Recognition of a Streptomyces DUF7574 domain by an antibody Fv

A protein surface that mixes acidic, basic and aromatic groups with exposed backbone poses a problem of placement: a partner must repay the water it displaces by meeting each group with suitable chemistry at the right distance. The target here, a DUF7574 domain-containing protein from Streptomyces, presents such a surface across helices, strands and loops.

Target sequence: MSYDTNVYYNPGATGLTTVGEVDTDGGYGFDMLVVWQRDEDGALFWATDSGCSCPSPFDACNSPDDLTAITNVREFSSAARGWFREQYSPSMDNRDALERLIRKVQRLAKKLEAAA

Starting antibody Fv: VH: QVQLTESGPGLVAPSQSLSITCTVSGFSLTKFDVHWVRQPPGKGLEWLVVILAVGVTFYNSALKSRLSISKDNSKSQVFLKMNSLQTDDTAMYYCARLLTRYYWGQGTTLTVSS VL: DIELTQSPATLSVTPGDSVSLSCRASQSVGLALHWYQQKSHESPRLLIKYADDLMSGIPSRFSGSGSGTDFTLSINSVETEDFGMYFCQQGYNFPWTFGGGTKLEIK

This is the structural model for those sequences.
Amino acid sequence: MSYDTNVYYNPGATGLTTVGEVDTDGGYGFDMLVVWQRDEDGALFWATDSGCSCPSPFDACNSPDDLTAITNVREFSSAARGWFREQYSPSMDNRDALERLIRKVQRLAKKLEAAA
Amino acid sequence: QVQLTESGPGLVAPSQSLSITCTVSGFSLTKFDVHWVRQPPGKGLEWLVVILAVGVTFYNSALKSRLSISKDNSKSQVFLKMNSLQTDDTAMYYCARLLTRYYWGQGTTLTVSS
Amino acid sequence: DIELTQSPATLSVTPGDSVSLSCRASQSVGLALHWYQQKSHESPRLLIKYADDLMSGIPSRFSGSGSGTDFTLSINSVETEDFGMYFCQQGYNFPWTFGGGTKLEIK
């Protein structure tokens, strides 16, 4: 039942759209960073999760309130890169994927500011 | 190395039931979701069902009354069952991990015929 | 359920041509639209996730664009290995759904 409103598996039911994800697969089944956009107003959110303490990605996340709002893109970018440096098996492909996601967030945030 | 292998009966008469097994290796069913997708001959892909690592399931709406999925984590097996088979259930059946770190099985053919 | 309509159903081209394949959703899926390639007698292969994110190992001649309800897969200068079926899939809500496919074939 909690998965009917899970932000990762059923984001539309929570008023969210997934923007992208990076999964480094550090030997624990998943180790990921995900970005969402709220359908109503375009606000951006992110979170990380790993399989060390949870059987499925984001199993306790059922609304935007369970996520971290991106209110400063530079702070998000720094935190995301910090998260990547701590990964068990970083690769160039995963680094490139993270940088593409960061640029996508920058672009979406700029659009949001322009629309305001 | 990650591998998913489907095995099933091959040929089944109409109105009978299907049971297909997906045997996985190289990963744990307690950590990954497994999907079933089918493809009728010469046609497109149809998503059927997922069983999450935690055991929660989501079904294709049109087929939900005839489908069930279960798994045995200790045997690394996922089981798909479908009741009341008709000839238009003839298809290749795949089990898969989807999206990031995706892997597809080779598929197993089901033919529903008299 | 979210329906995905792909067009054209068949696209006949000569290697070297550039092509665009369309996927239209019956309601907004935001960016949760993914593209697969399937060659004869093979399992599907993920090309692009989240509308425009090219998977590792996929040639740069492939690209994706779009959001909401209208999505495009583009192939710049088709090569002989690119012929086959192309499917879109939405991951916005369960049940997940695939489009009907576009066959890319040699003229």

All structures and binding effects are predicted by computation, and none is measured. Numbering is sequential along each chain. H: and L: mark the binder's heavy and light chains, and unprefixed residues belong to the target. The starting Fv serves as the best design so far until a variant displaces it.

With L:p.Tyr50Arg and L:p.Asn93Arg, the binder likely ranks far below the starting design. L:Tyr50, in CDR-L2, lies along the strand from Thr18 to Glu21 and hydrogen-bonds to Glu21 and, through backbone, Lys104. L:Asn93, in CDR-L3, bonds to the Gly12 and Ala13 backbone. Long, charged arginines may suit neither setting, but no reliable complex emerges to tell.

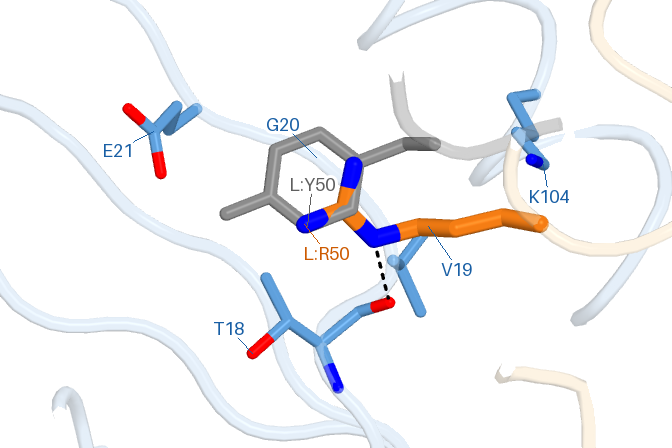
L:p.Tyr50Arg beside Thr18 to Glu21 and Lys104, with the old side chain gray, the new one orange and target residues blue. Throughout, dashed lines are the polar contacts of just the one model drawn; a bond that most other predictions lack is treated as absent in the text.

Predicted binding by the variant with L:p.Ala32Pro and L:p.Asp53Glu trails that of the best design so far. In CDR-L1, proline trades a marginal contact with Thr18 for packing against Thr17. The longer glutamate loses the salt bridge from L:Asp53 to Arg100, and L:Tyr50 loses contacts with Val19 and Lys104. Keeping a charge need not preserve its pairing, although either substitution could be responsible.

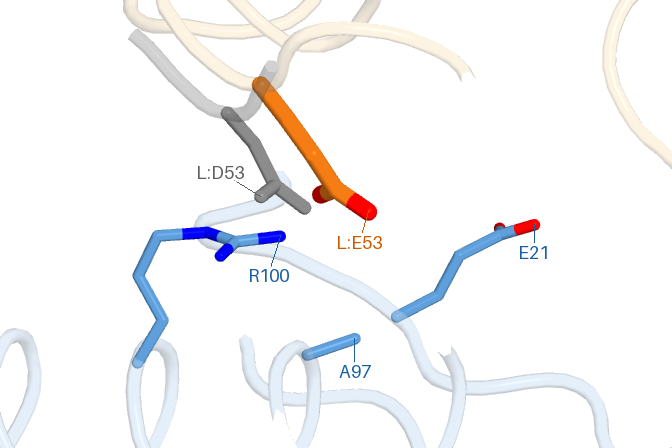
L:p.Asp53Glu with Glu21, Ala97 and Arg100.

What L:p.Ala32Trp and L:p.Tyr50Phe produce is much weaker predicted binding. Phenylalanine lacks the hydroxyl available to bond with Glu21, while tryptophan puts a large ring where alanine only grazes Thr18. Lost bonding and crowding are both plausible, but the binder's placement is too uncertain to distinguish them.

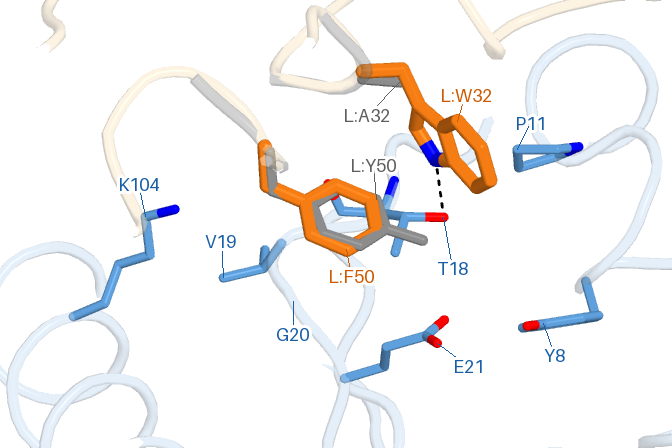
L:p.Tyr50Phe and L:p.Ala32Trp with Tyr8, Pro11, Thr18 to Glu21 and Lys104.

Assuming the binder acquires L:p.Asn93Glu, the complex is expected to be less stable. The bonds to the Gly12 and Ala13 backbone and the packing on Gly12 give way to a faint contact with Asn10. A carboxylate, unable to donate hydrogen bonds, seems poorly suited to this spot.

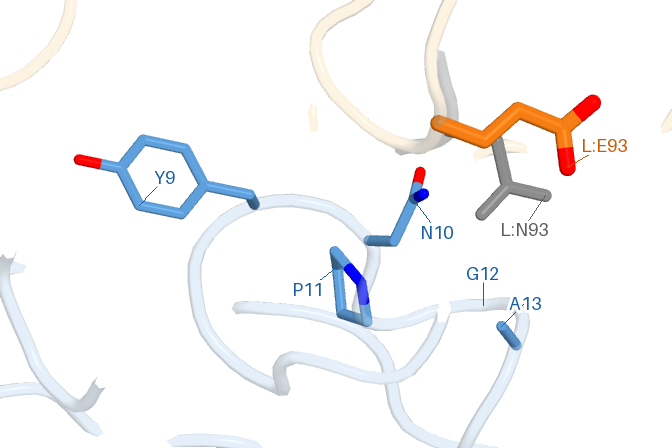
L:p.Asn93Glu beside Tyr9 to Ala13.

L:p.Tyr50Asn lowers predicted binding relative to the best design so far. The small amide merely skims the strand that the ring covers, and the bonds to Glu21 and Lys104 disappear. CDR-L3 also loses contacts with Thr17 and Gly12, suggesting that this tyrosine helps seat the light chain.

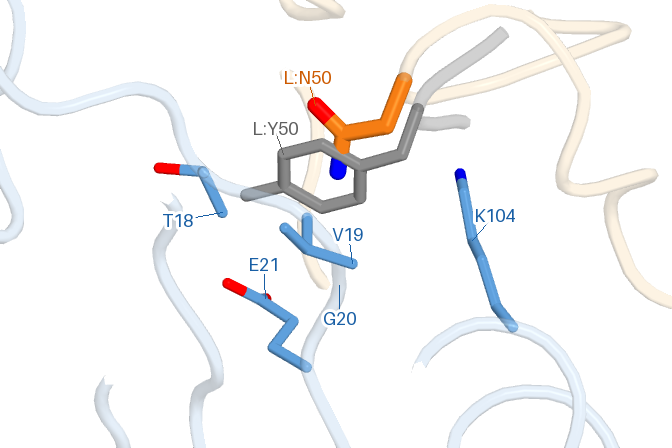
L:p.Tyr50Asn with Thr18 to Glu21 and Lys104.

With H:p.Arg101Met and H:p.Tyr102Asp in CDR-H3, the binder likely ranks below the best design so far. Methionine cannot keep the arginine's salt bridge to Asp25, and neither residue at H:102 holds a lasting target contact. L:Lys49 gains a salt bridge to Glu21 as H:Thr100 loses its bond there. Making this loop more negative beside acidic target residues may be the cost.

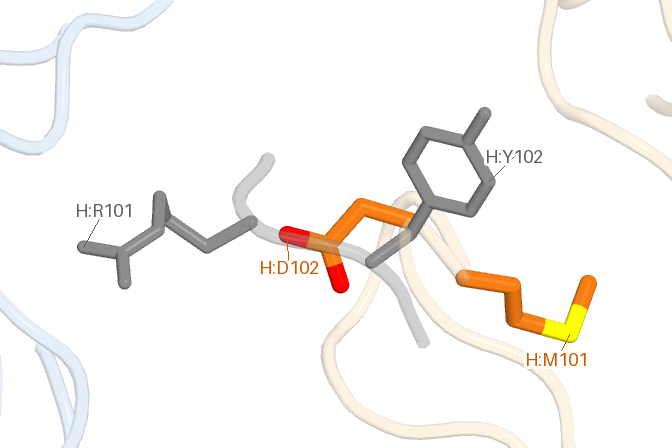
H:p.Arg101Met and H:p.Tyr102Asp, with the old binder laid onto the new pose and no target residue close enough to draw.

Modelled binding by the H:p.Val56Leu variant falls short of the best design so far. Both side chains pack against Tyr3 from CDR-H2, so the contacts leave the loss unexplained.

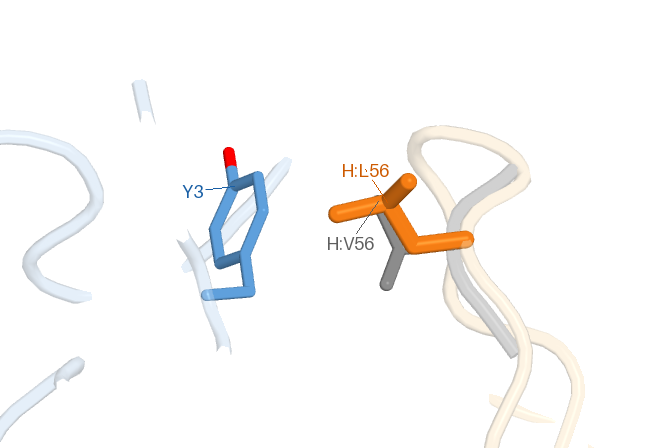
H:p.Val56Leu with Tyr3.

H:p.Phe32Arg and H:p.Phe58Gly together leave predicted binding essentially unaltered. In CDR-H1, a ring resting on Gly29 becomes an arginine that pairs with Asp23, bonds to the Gly29 backbone and packs against Phe30. Meanwhile, both H:58 and H:Val54 lose their packing on Tyr3. Gains and losses may cancel, and the pair is not retained.

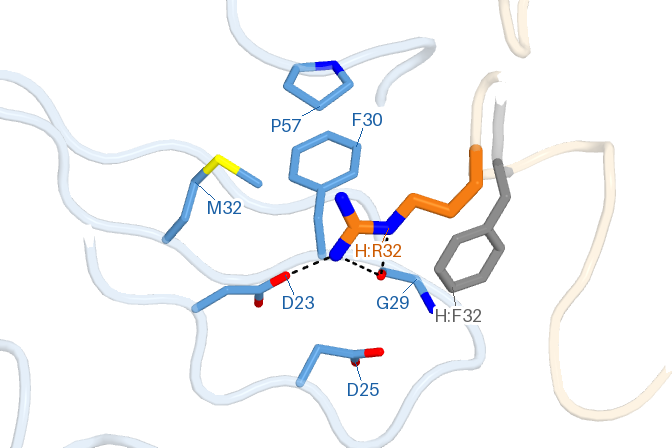
H:p.Phe32Arg with Asp23, Asp25, Gly29, Phe30, Met32 and Pro57.

Given L:p.Gly30Leu and L:p.Phe94His, the complex is expected to be far less stable. L:Phe94 packs against Tyr9 and makes a backbone hydrogen bond with Asn10, while L:Gly30 just reaches Thr17. Histidine offers a more polar ring, and leucine could strain or crowd CDR-L1, but no dependable structure confirms either idea.

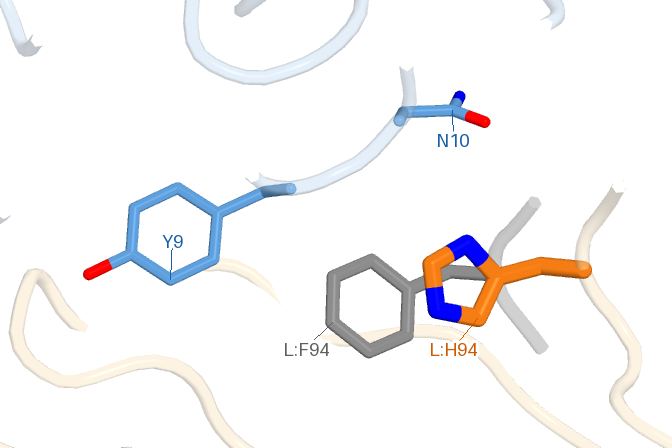
L:p.Phe94His with Tyr9 and Asn10.

L:p.Gly91Asn raises predicted binding, and this variant becomes the best design so far. Old and new residues alike hardly reach Pro11. Nearby, L:Asn93 exchanges its bonds to the Gly12 and Ala13 backbone for one to Asn10. The benefit may therefore be indirect, arising from the shape of CDR-L3.

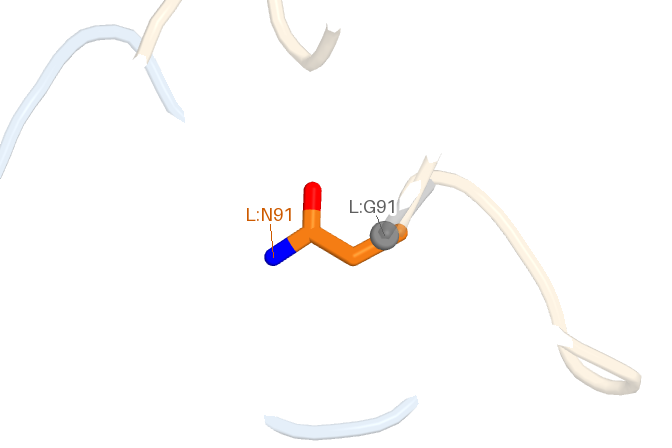
L:p.Gly91Asn, with no target residue close enough to draw.

With H:p.Thr100Lys and L:p.Ser56Arg, the binder likely ranks below the best design so far. Lysine replaces packing against Asp23 with a salt bridge, and arginine turns a hydrogen bond to Asp93 into another. These contacts do not account for the decline, though ion pairs can fail to repay the cost of desolvating and ordering long side chains.

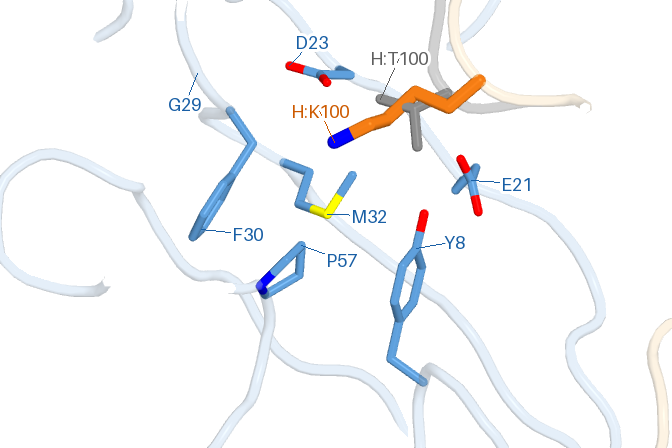
H:p.Thr100Lys with Tyr8, Glu21, Asp23, Gly29, Phe30, Met32 and Pro57.

Predicted binding by the L:p.Asn93Phe variant resembles that of the best design so far, which keeps its asparagine. The ring preserves packing on Gly12 but forfeits the bond to Asn10. That bond appears dispensable, so the earlier glutamate may suffer more from its charge or lost packing than from lost bonding.

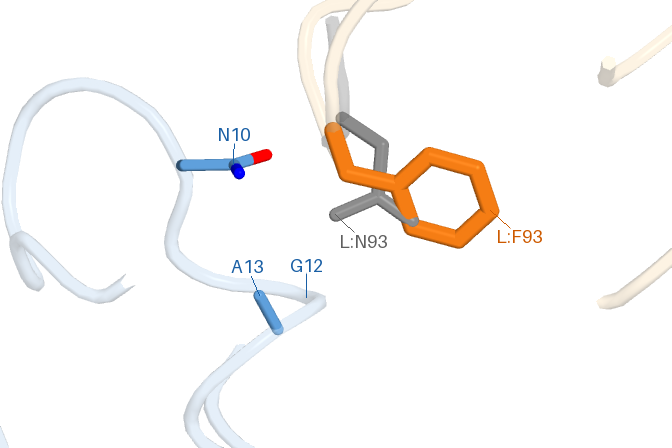
L:p.Asn93Phe with Asn10, Gly12 and Ala13.

What L:p.Asn91Asp produces is weaker predicted binding. Aspartate only brushes Tyr9 and Pro11, much as asparagine brushes Pro11, and H:Arg101 stops packing against Asp25. Since the two side chains are similar in shape, the added charge or the missing amide donor is the probable cause.

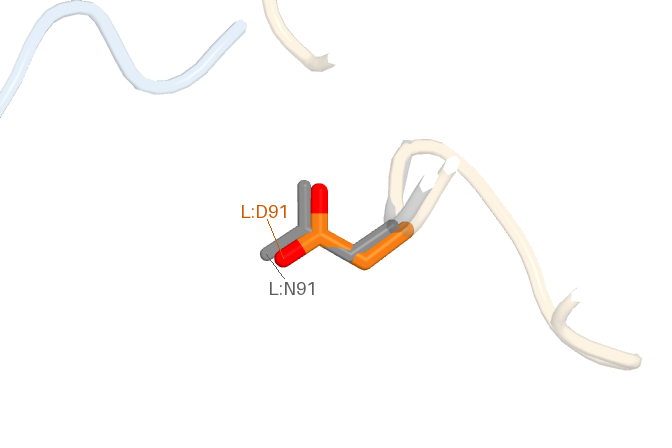
L:p.Asn91Asp, with no target residue near enough to show.

Should the binder acquire L:p.Tyr92Ser, the modelled complex is less stable. The main-chain bond to Gly12 survives, but packing against Gly12, Thr17 and Asp39 is lost, along with the hydrogen bond to Asp39. Serine keeps a hydroxyl yet apparently lacks the reach and surface of the ring.

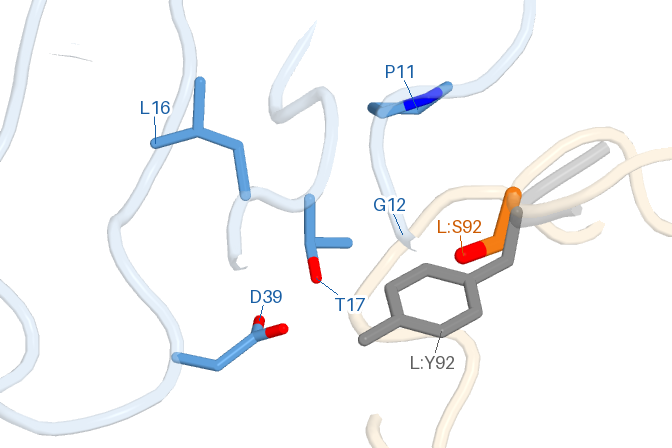
L:p.Tyr92Ser with Pro11, Gly12, Leu16, Thr17 and Asp39.

H:p.Leu99Lys with L:p.Ala32Asn sends predicted binding far above the best design so far, and both are carried forward alongside L:Asn91. Where leucine makes no persistent contact, lysine pairs with Asp23 and packs against Phe30 and Pro57, a setting suited to its charged tip and hydrocarbon stem. Asparagine turns a glancing contact into packing and hydrogen bonds with Thr18, including its backbone. H:Thr100 also gains a bond to Asp23. Both substitutions engage underused positions, but their shares of the gain cannot be separated.

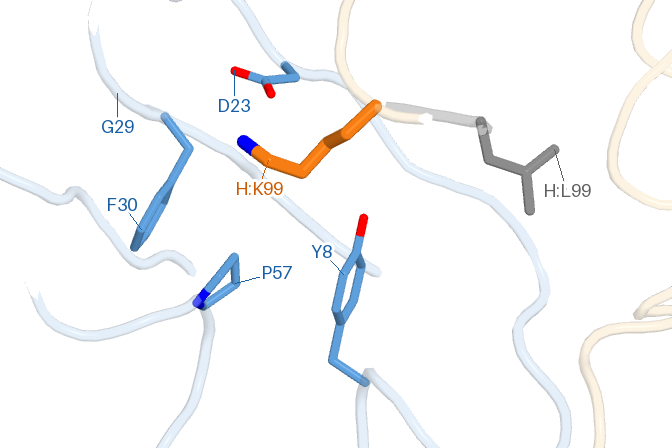
H:p.Leu99Lys with Tyr8, Asp23, Gly29, Phe30 and Pro57, the old binder laid onto the new pose.

With H:p.Thr100Val and L:p.Tyr92Glu, the binder likely ranks far below the best design so far. Valine lacks the hydroxyl available to Asp23, and glutamate replaces the ring beside Asp39 with a like charge. Both could hurt, although the model settles on no trustworthy arrangement.

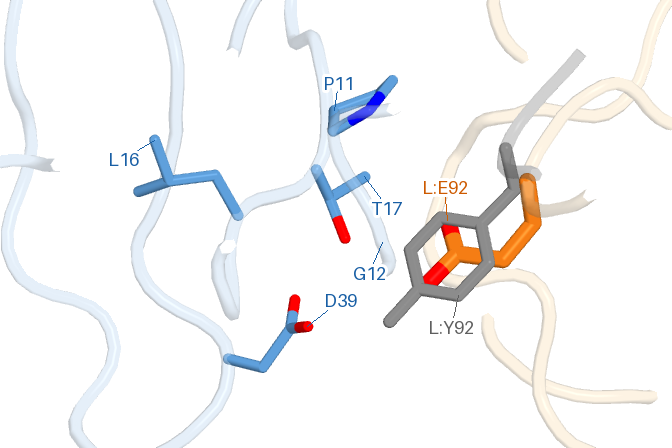
L:p.Tyr92Glu with Pro11, Gly12, Leu16, Thr17 and Asp39.

Predicted binding by the variant with L:p.Gly30Ala and L:p.Asp53Asn falls far behind the best design so far. Asparagine removes the charge that pairs with Arg100, and alanine restricts the backbone near Thr17. With no well-defined complex, the cause remains open.

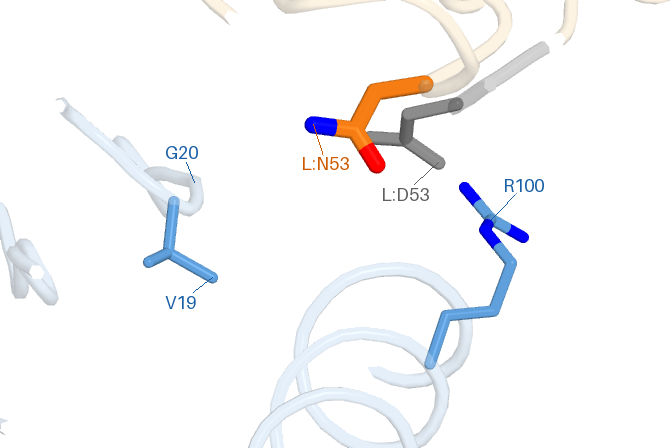
L:p.Asp53Asn with Val19, Gly20 and Arg100.

The best design overall carries L:p.Gly91Asn, H:p.Leu99Lys and L:p.Ala32Asn. It has a confidently modelled interface and is predicted to bind far better than the starting Fv.

Final sequence: VH: QVQLTESGPGLVAPSQSLSITCTVSGFSLTKFDVHWVRQPPGKGLEWLVVILAVGVTFYNSALKSRLSISKDNSKSQVFLKMNSLQTDDTAMYYCARLKTRYYWGQGTTLTVSS VL: DIELTQSPATLSVTPGDSVSLSCRASQSVGLNLHWYQQKSHESPRLLIKYADDLMSGIPSRFSGSGSGTDFTLSINSVETEDFGMYFCQQNYNFPWTFGGGTKLEIK

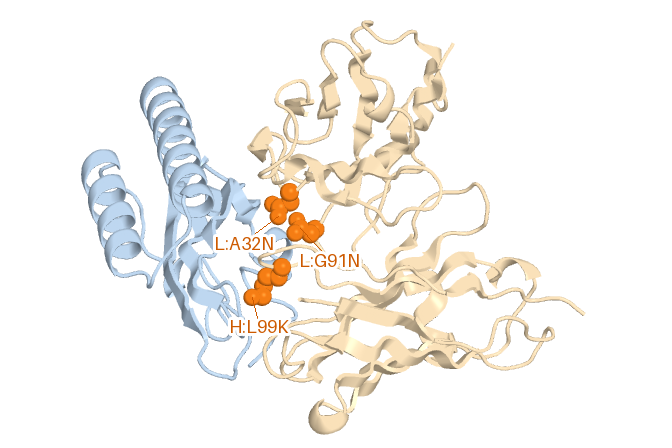
The whole final complex, with the target pale blue, the binder pale orange and side chains that differ from the start as orange spheres.

The predictions favor tyrosines at L:50, across Thr18 to Glu21, and at L:92, against Gly12 and Asp39, where small polar replacements each fare worse. They favor lysine at H:99, facing Asp23, Phe30 and Pro57, together with asparagine at L:32, bonding to Thr18. A neutral amide suits L:91, while L:93 accepts asparagine or phenylalanine. Hydrophobic CDR-H2 residues cover Tyr3, with valine preferred to leucine at H:56. L:Asp53 opposite Arg100, H:Thr100 at Asp23, L:Phe94 on Tyr9 and L:Gly30 also seem worth keeping, though each is altered only within a pair. The predictions argue against acidic side chains at L:91 and L:93 and probably L:92, and against adding salt bridges on charge alone. This target appears to reward charges and amides whose length fits the site, with the aromatic packing around them left intact.